Q: A tryptophan on one helix stands out at this site, with acidic residues around it. The target is a bacterial polyketide cyclase, and the binder an antibody Fv.

Target: MSIFEIAEHFFKACESGEGWDGCAKYCIPDATFSAEASGLDALGTLKEYADWMGDLYDNVSSASYKIKGFAADETRDTVLAYAVFSATPKNKEKTFSTNYVYSIEFNGEQIIHVTKIWNDGYKIWND

Starting design: VH: EVQLVESGGGLVQPGGSLRLSCAASGFTFSEHIMVWVRQAPGKGLEWVAFIDVFGFMTYYADTMKGRFTISRDNSKNTLYLQMNSLRAEDTAVYYCTRVVSLRNPEEVWGQGTLVTVSS VL: DIQMTQSPSSLSASVGDRVTITCSASSSIYYLYWYQQKPGKSPKPWIYRISELYSGVPSRFSGSGSGTDFTLTISSLQPEDFATYYCQHRSFRSLTFGQGTKVEIK

Here is the predicted structure of the unmutated complex.
């Protein structure tokens, strides 16, 4: 399986809130995670992040994602995923949306690190 | 000027309750993850709780679970900490902190409010 | 949860000394943060993402490390550097501080 195909499977599992149980088969056991956006720039393990995505699904009445771009850089063993995630919290009526990028880094056929990048300054430009 | 001003601290008996507030000004409050951190007299820093920008994902240090509730009202630019079943070991200065955002890349701390739990 | 252990708990040093403070995590982490706190004051953010200095932090400070072992180094201690330093790990579910290292004048 190519790193592109592995990253697609990982992305679907992660963004559907399957948690580490759904993601682990694509990753080394101690894979790491970081965020390159305000509020999430300090993190530890990919397991913790994947399980946090599961927590998010427990707190929303609806959620969805839309892939806007997905590309492998075989030279750097990296896949970039550009997407929009939308969710409506159970205790609110408003749907929130975030554009973001994952940088998914591989060693062979296993994910070793994911960086998430998003721009929460978007509200400044749309208010 | 960016400011975080904590209030609501004071003397309370064991088993009692207090609600702390943190009034935010000079920035767009709704863009920031907010945190409560405490420091007992002569001791180190201990995180208490943090809350996401939307107010529905909340996390607590293990020692506070079930007794403390973090919340926010983005329309009032205010962060809250409801503290119940207070114990002597909860005596501390409680700080409100603003986690960075892309627009506001600096972490900001308030001056703190003292909570004393004593009979 | 990940535990953060600082060493030493306190140290005494003279102006001009090279000072090294360590922070050890109970399991591997990706990023580490440092804070400076002086008595009676709120903590100040000092170093982010292991090695990046916040604005206004003097260049004599540096941070390094990876995995479980991290250091804060002051290349030539100055009078204004006498303070307590805390390391911190951040995750989606917790924000864990080390117990602190007090740097005192000898």
């Amino acid at each position: 399986m190519s790193i592109f195909e592995i990253a697609e499977h990982f992305f679907k599992a992660c963004e559907s809130g399957e948690g580490w149980d759904g993601c682990a088969k694509y990753c080394i056991p101690d894979a790491t995670f970081s965020a390159e956006a305000s509020g999430l720039d300090a993190l530890g393990t990919l397991k913790e992040y994947a399980d946090w995505m599961g927590d998010l699904y427990d707190n929303v009445s609806s959620a969805s994602y839309k892939i806007k771009g997905f590309a492998a850089d075989e030279t750097r063993d990296t896949v970039l995923a550009y997407a929009v995630f939308s969710a409506t919290p159970k205790n609110k009526e408003k749907t929130f949306s975030t554009n973001y990028v994952y940088s998914i880094e591989f060693n062979g056929e296993q994910i070793i690190h994911v960086t998430k990048i998003w721009n929460d300054g978007y509200k400044i430009w749309n208010d | 000027e960016v400011q975080l001003v904590e209030s609501g601290g004071g003397l309370v008996q064991p088993g009692g309750s207090l609600r702390l507030s943190c009034a935010a000004s000079g920035f767009t409050f709704s863009e920031h993850i907010m945190v409560w951190v405490r420091q007992a007299p002569g001791k180190g820093l201990e995180w208490v709780a943090f809350i996401d920008v939307f107010g529905f994902m909340t996390y607590y240090a293990d020692t506070m679970k079930g007794r403390f509730t973090i919340s926010r009202d983005n329309s009032k630019n205010t962060l809250y900490l409801q503290m119940n079943s207070l114990r002597a070991e909860d005596t501390a200065v409680y700080y409100c902190t603003r986690v960075v955002s892309l627009r506001n890349p600096e972490e900001v701390w308030g001056q703190g409010t003292l909570v004393t739990v004593s009979s | 949860d990940i535990q953060m252990t600082q060493s030493p708990s306190s140290l005494s040093a003279s102006v001009g000394d090279r000072v090294t403070i360590t922070c050890s995590a109970s399991s591997s982490i990706y990023y580490l943060y440092w804070y400076q706190q002086k008595p009676g004051k709120s903590p100040k953010p000092w170093i982010y993402r292991i090695s990046e200095l916040y604005s206004g932090v003097p260049s004599r400070f540096s941070g390094s490390g990876s995995g479980t072992d991290f250091t804060l180094t002051i290349s030539s201690l100055q009078p204004e550097d006498f303070a307590t330093y805390y390391c911190q790990h951040r995750s989606f579910r917790s924000l864990t501080f080390g117990q602190g290292t007090k740097v005192e004048i000898k």

What are we working from?

A: The structures and binding effects are all computed, with none measured experimentally. Numbering runs sequentially along each chain. Your tryptophan is target W52, initially touched by VH M57, VH Y59 and VL F92. Nearby, VL R93 forms a salt bridge with target D55.

Q: What happens with VH Y59W and VL Y33K?

A: Predicted binding is weaker. In CDR-H2, Y59 packs against and hydrogen-bonds to target W52, while Y33 in CDR-L1 rests on target A42. Tryptophan is bulkier and lacks the hydroxyl, and lysine lacks the ring, but the new pose is too uncertain to show which matters.

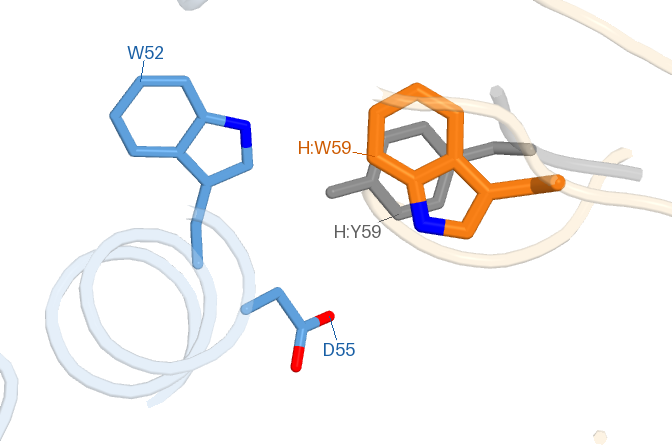
VH Y59W beside target W52 and D55, with the old side chain gray, the new one orange and target residues blue. Each close-up shows one of several predicted models, with close polar atoms joined by dashes; the discussion ignores those that don't recur across predictions.

Q: And VH D52Y with VH S101T?

A: This pair is expected to help, and becomes the current lead. VH D52 has no stable contact, whereas tyrosine packs on target W52, plausibly a better neighbor for that ring than a carboxylate. In CDR-H3, threonine's extra methyl turns a glancing contact with target D120 into packing. Either edit could contribute.

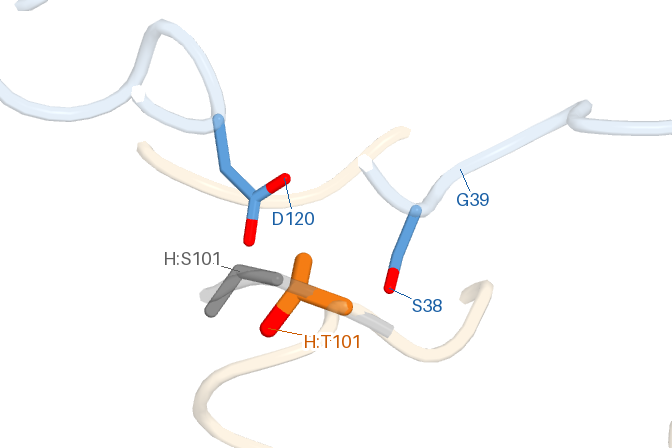
VH S101T with target S38, G39 and D120.

Q: How about VL Y30S and VL F92H?

A: Predicted binding is about the same, so neither is kept. Serine gives up the tyrosine's packing on target L43. In CDR-L3, histidine stays on target W52 but trades F33 and Y49 for L43, E48 and D51. The pose moves, and gains may offset losses.

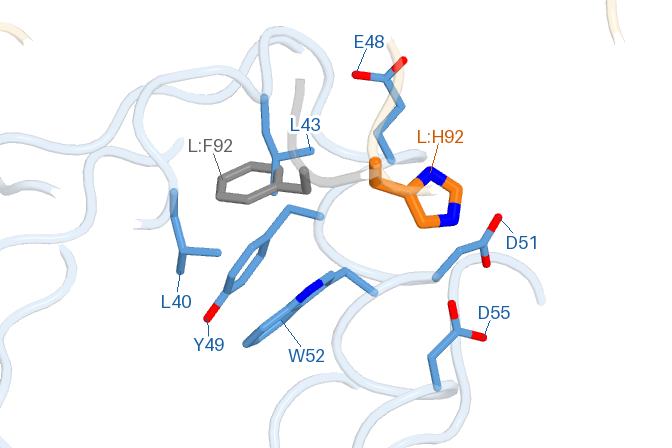
VL F92H with target L43, E48, D51 and W52.

Q: What do VH F54Q and VL S91K do?

A: They leave predicted binding essentially unchanged. Glutamine keeps the phenylalanine's contact with target F96 but loses W125. Lysine replaces serine's hydrogen bond to target E48 with a salt bridge, while VL R93 leaves target D51. A new charge pair need not bring a net gain.

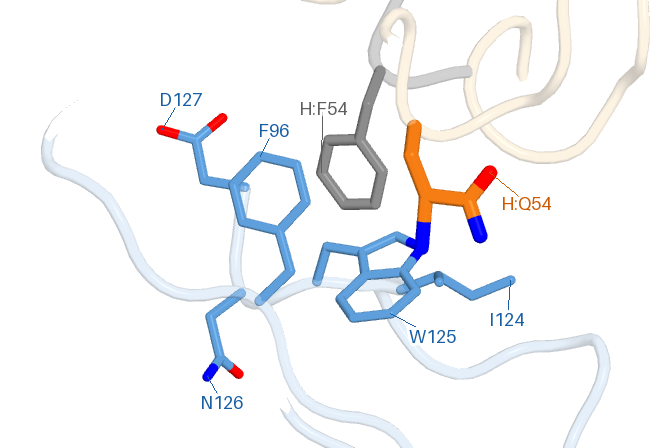
VH F54Q with target F96 and W125.

Q: Suppose the edits are VH Y52I and VH V100N?

A: The design is predicted to bind much worse. Isoleucine only grazes target W52, where tyrosine packs. Position 100 stays marginal, brushing target D41 instead of G39. The lost ring is the likelier cause, suggesting that hydrophobicity alone is insufficient.

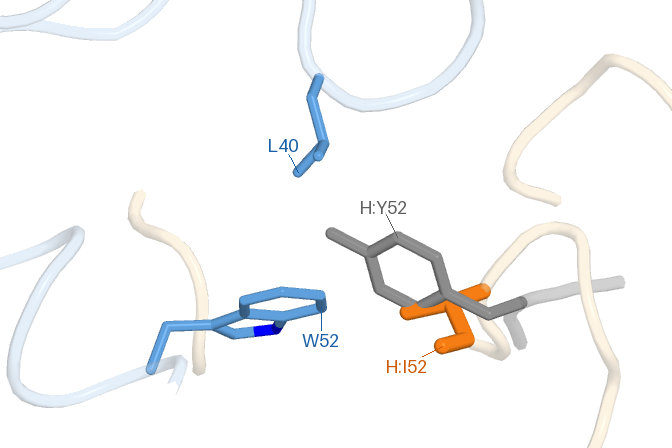
VH Y52I with target L40 and W52.

Q: What about VH F54M with VH L102F?

A: Little changes in predicted binding. Methionine loses target W125 and only skims F96, while position 102 remains loosely against target D120 despite its new ring. The phenylalanine at VH 54 appears dispensable.

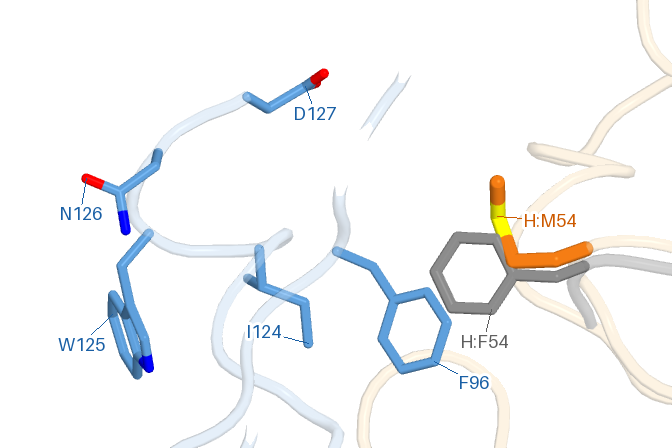
VH F54M with target F96 and W125.

Q: How does a design with VH Y52P, VH M57F, VL Y30F and VL S91D fare?

A: Predicted binding is far weaker, with no reliable pose. Proline removes a ring from target W52, and phenylalanine replaces the flexible methionine lying across target W52, D55, L56 and N59. VL Y30, on target L43, loses its hydroxyl, and aspartate puts an acid where serine bonds to target E48. These possible costs cannot be separated.

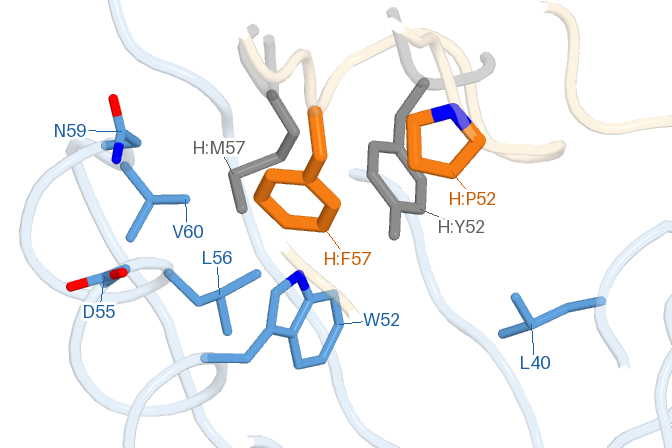
VH M57F and Y52P with target W52, D55, L56 and N59.

Q: And VL Y31N plus VL S91H?

A: The design is predicted to bind about as well as the current lead. Asparagine drops faint contacts with target D41 and L43, and histidine loses serine's hydrogen bond to target E48. In the shifted pose VL Y30 bonds to E48 instead, perhaps compensating.

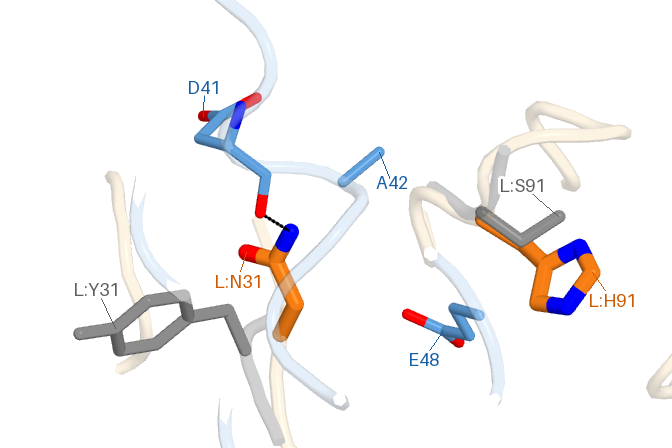
VL S91H and Y31N near target D41, A42 and E48, with the old binder overlaid on the new pose.

Q: What comes of VH F56Q and VH Y59H?

A: They are expected to hurt badly. In the current lead, F56 covers target N59, V60 and P89, and Y59 hydrogen-bonds to target W52 and D55. Glutamine probably suits that largely nonpolar patch poorly, and histidine has less reach than tyrosine, though no dependable pose confirms either explanation.

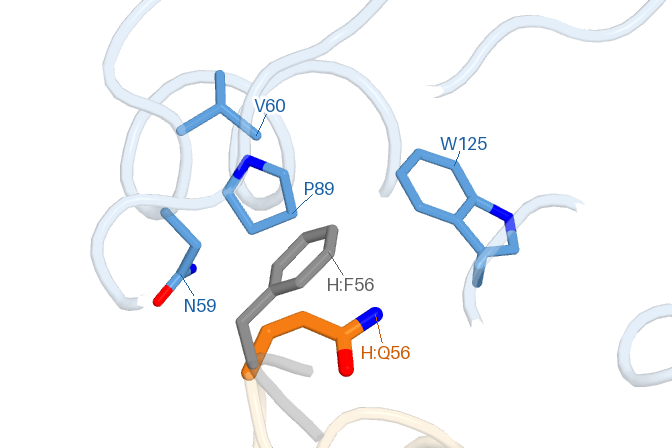
VH F56Q with target N59, V60 and P89.

Q: What if VH F54S is paired with VH Y59T?

A: Predicted binding is much weaker. Serine loses target W125 but still meets F96, while the short threonine loses all of tyrosine's contacts with target W52 and D55. Since other replacements at VH 54 are tolerated, losing Y59 is the stronger suspect.

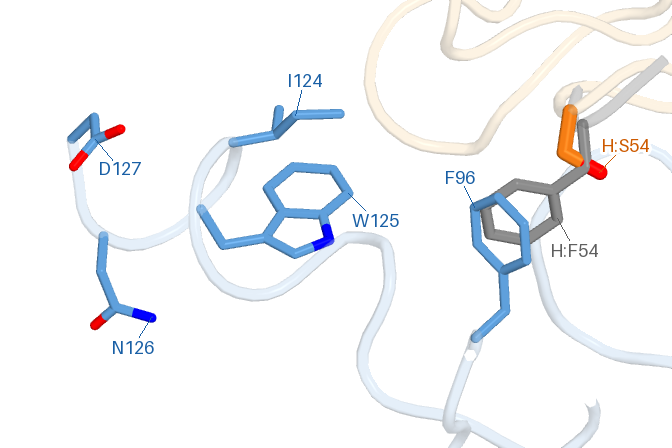
VH F54S with target F96 and W125.

Q: How do VH S30D and VH E31D compare?

A: This design is predicted to bind worse. In CDR-H1, serine's hydrogen bond and packing with target N126 dwindle to a light touch. D31 packs on target S38, where glutamate only brushes Y122 and N126. That gain may not repay the lost bond.

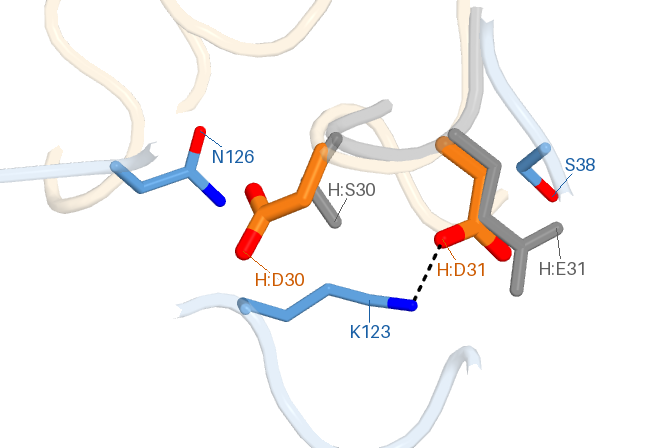
VH E31D and S30D near target S38, K123 and N126, with the old binder overlaid on the new pose.

Q: What about VH I33V, VH V53P, VL E52N and VL F92H together?

A: Predicted binding is stronger, making this the current lead. The pose shifts, and VH 33 moves from target L40 to S38 and G39, with a backbone hydrogen bond to S38. VL H92 leaves target F33 and Y49, keeps W52 and hydrogen-bonds to E48, something phenylalanine's ring cannot do. VH 53 stays on target W125, and VL 52 has no stable contact either way. F92H also appears in a neutral design, so its value may depend on its companions.

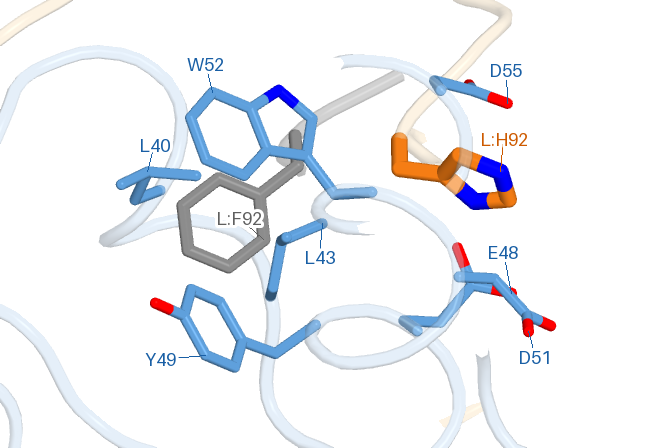
VL F92H with target L43, E48, D51 and W52.

Q: And VH Y52W with VH F54K?

A: The pair is expected to help, and both edits carry forward into the current lead. Tryptophan keeps tyrosine's packing on target G39, L40 and W52, though not its hydrogen bond. Lysine exchanges target W52, W118, I124 and W125 for F96. The broader ring may fit better, and a positive charge may suit this acidic target, but the contacts alone don't explain the gain.

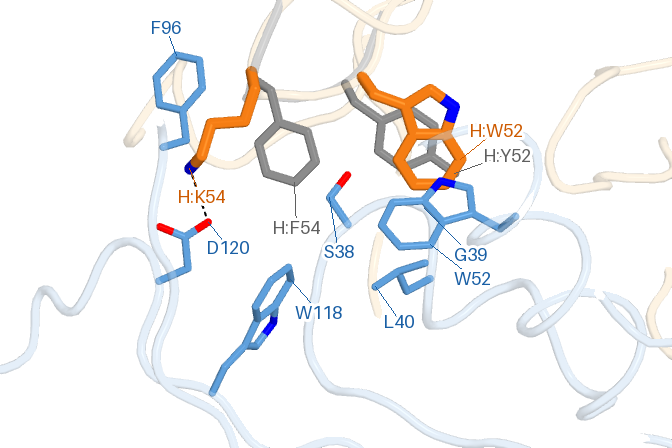
VH Y52W and F54K with target G39, L40, W52 and F96.

Q: What follows from VH E31R and VH K54E?

A: Predicted binding is far weaker. E31 packs on target D120 and G121 and hydrogen-bonds to the G121 backbone; arginine loses that hold, even though its charge complements D120. Glutamate at VH 54 merely skims target F96, where lysine packs. Either charge reversal could be responsible.

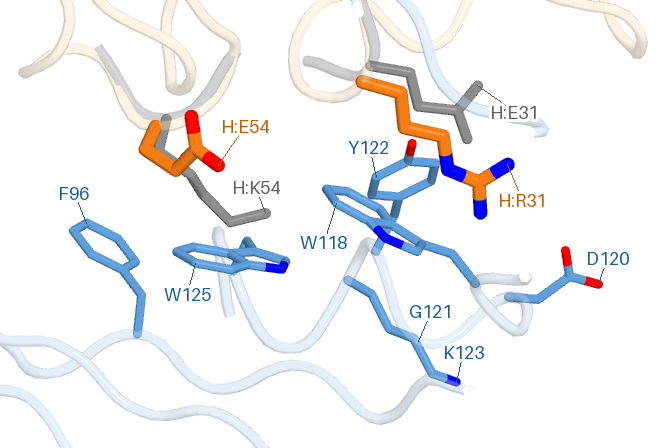
VH E31R and K54E with target F96, D120 and G121.

Q: How about VH V100I and VL R93E?

A: They are expected to hurt considerably. Position 100 just brushes target D41 with either side chain. VL R93 now has only slight contact with target D55, but glutamate puts a like charge beside it, and VL H92 loses its bonds to target E48. Repulsion is a plausible cause.

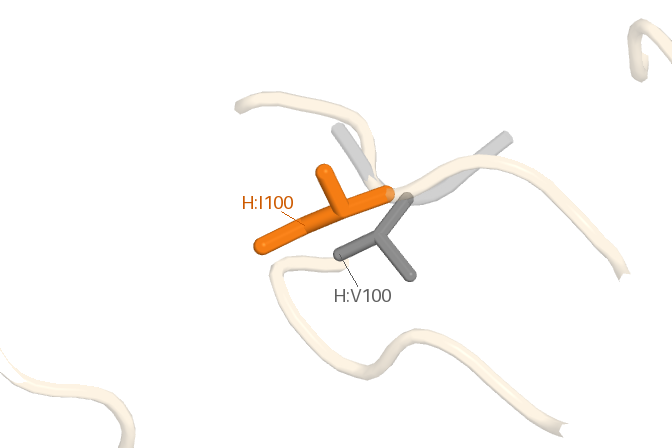
VH V100I, with no target residue near enough to draw.

Q: And VH T28E, VH F56Q, VL Y31H and VL R93F?

A: The design is predicted to bind far worse, and its pose is unresolved. T28 has no stable contact to lose. The other edits remove F56's ring from target N59, V60, P89 and F96, shrink the tyrosine on target A42 and G44, and take a positive charge from near target D55. F56Q again accompanies a large drop, but is never isolated.

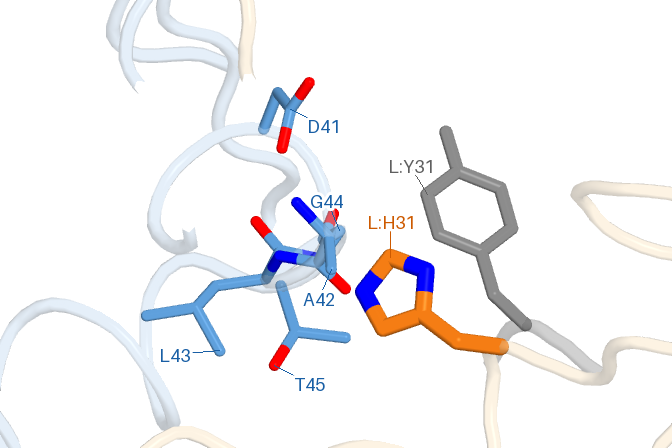
VL Y31H near target A42 and G44, with the variant overlaid on the earlier design's pose.

Q: Which design is best overall?

A: The one that adds VH Y52W and F54K. Relative to the start, it carries VH I33V, D52W, V53P, F54K and S101T, plus VL E52N and F92H. It is predicted to bind far better, with a confidently modelled interface.

Final design: VH: EVQLVESGGGLVQPGGSLRLSCAASGFTFSEHVMVWVRQAPGKGLEWVAFIWPKGFMTYYADTMKGRFTISRDNSKNTLYLQMNSLRAEDTAVYYCTRVVTLRNPEEVWGQGTLVTVSS VL: DIQMTQSPSSLSASVGDRVTITCSASSSIYYLYWYQQKPGKSPKPWIYRISNLYSGVPSRFSGSGSGTDFTLTISSLQPEDFATYYCQHRSHRSLTFGQGTKVEIK

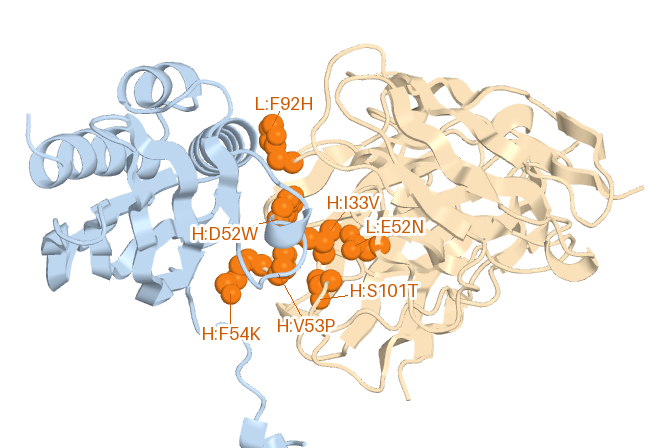
The whole final complex, with the target pale blue, the binder pale orange and side chains that differ from the start as orange spheres.

Q: So what does this target want from a binder?

A: The predictions favor surrounding target W52 with a large aromatic at VH 52, methionine at VH 57 and, in the final setting, histidine at VL 92, which also bonds to target E48 and D55. They favor phenylalanine at VH 56 over target V60 and P89, and tyrosine at VH 59 reaching target D55. Along the target's loops, VH E31 bonds to the G121 backbone, while VH V33 and T101 meet S38. VH 54 and VL 91 appear more tolerant.

They disfavor losing the ring at VH 52 or 56, replacing VH Y59 or E31, and placing acids at VL 91 or 93, facing target E48 and D55. Because the edits always come in groups, each preference remains an inference.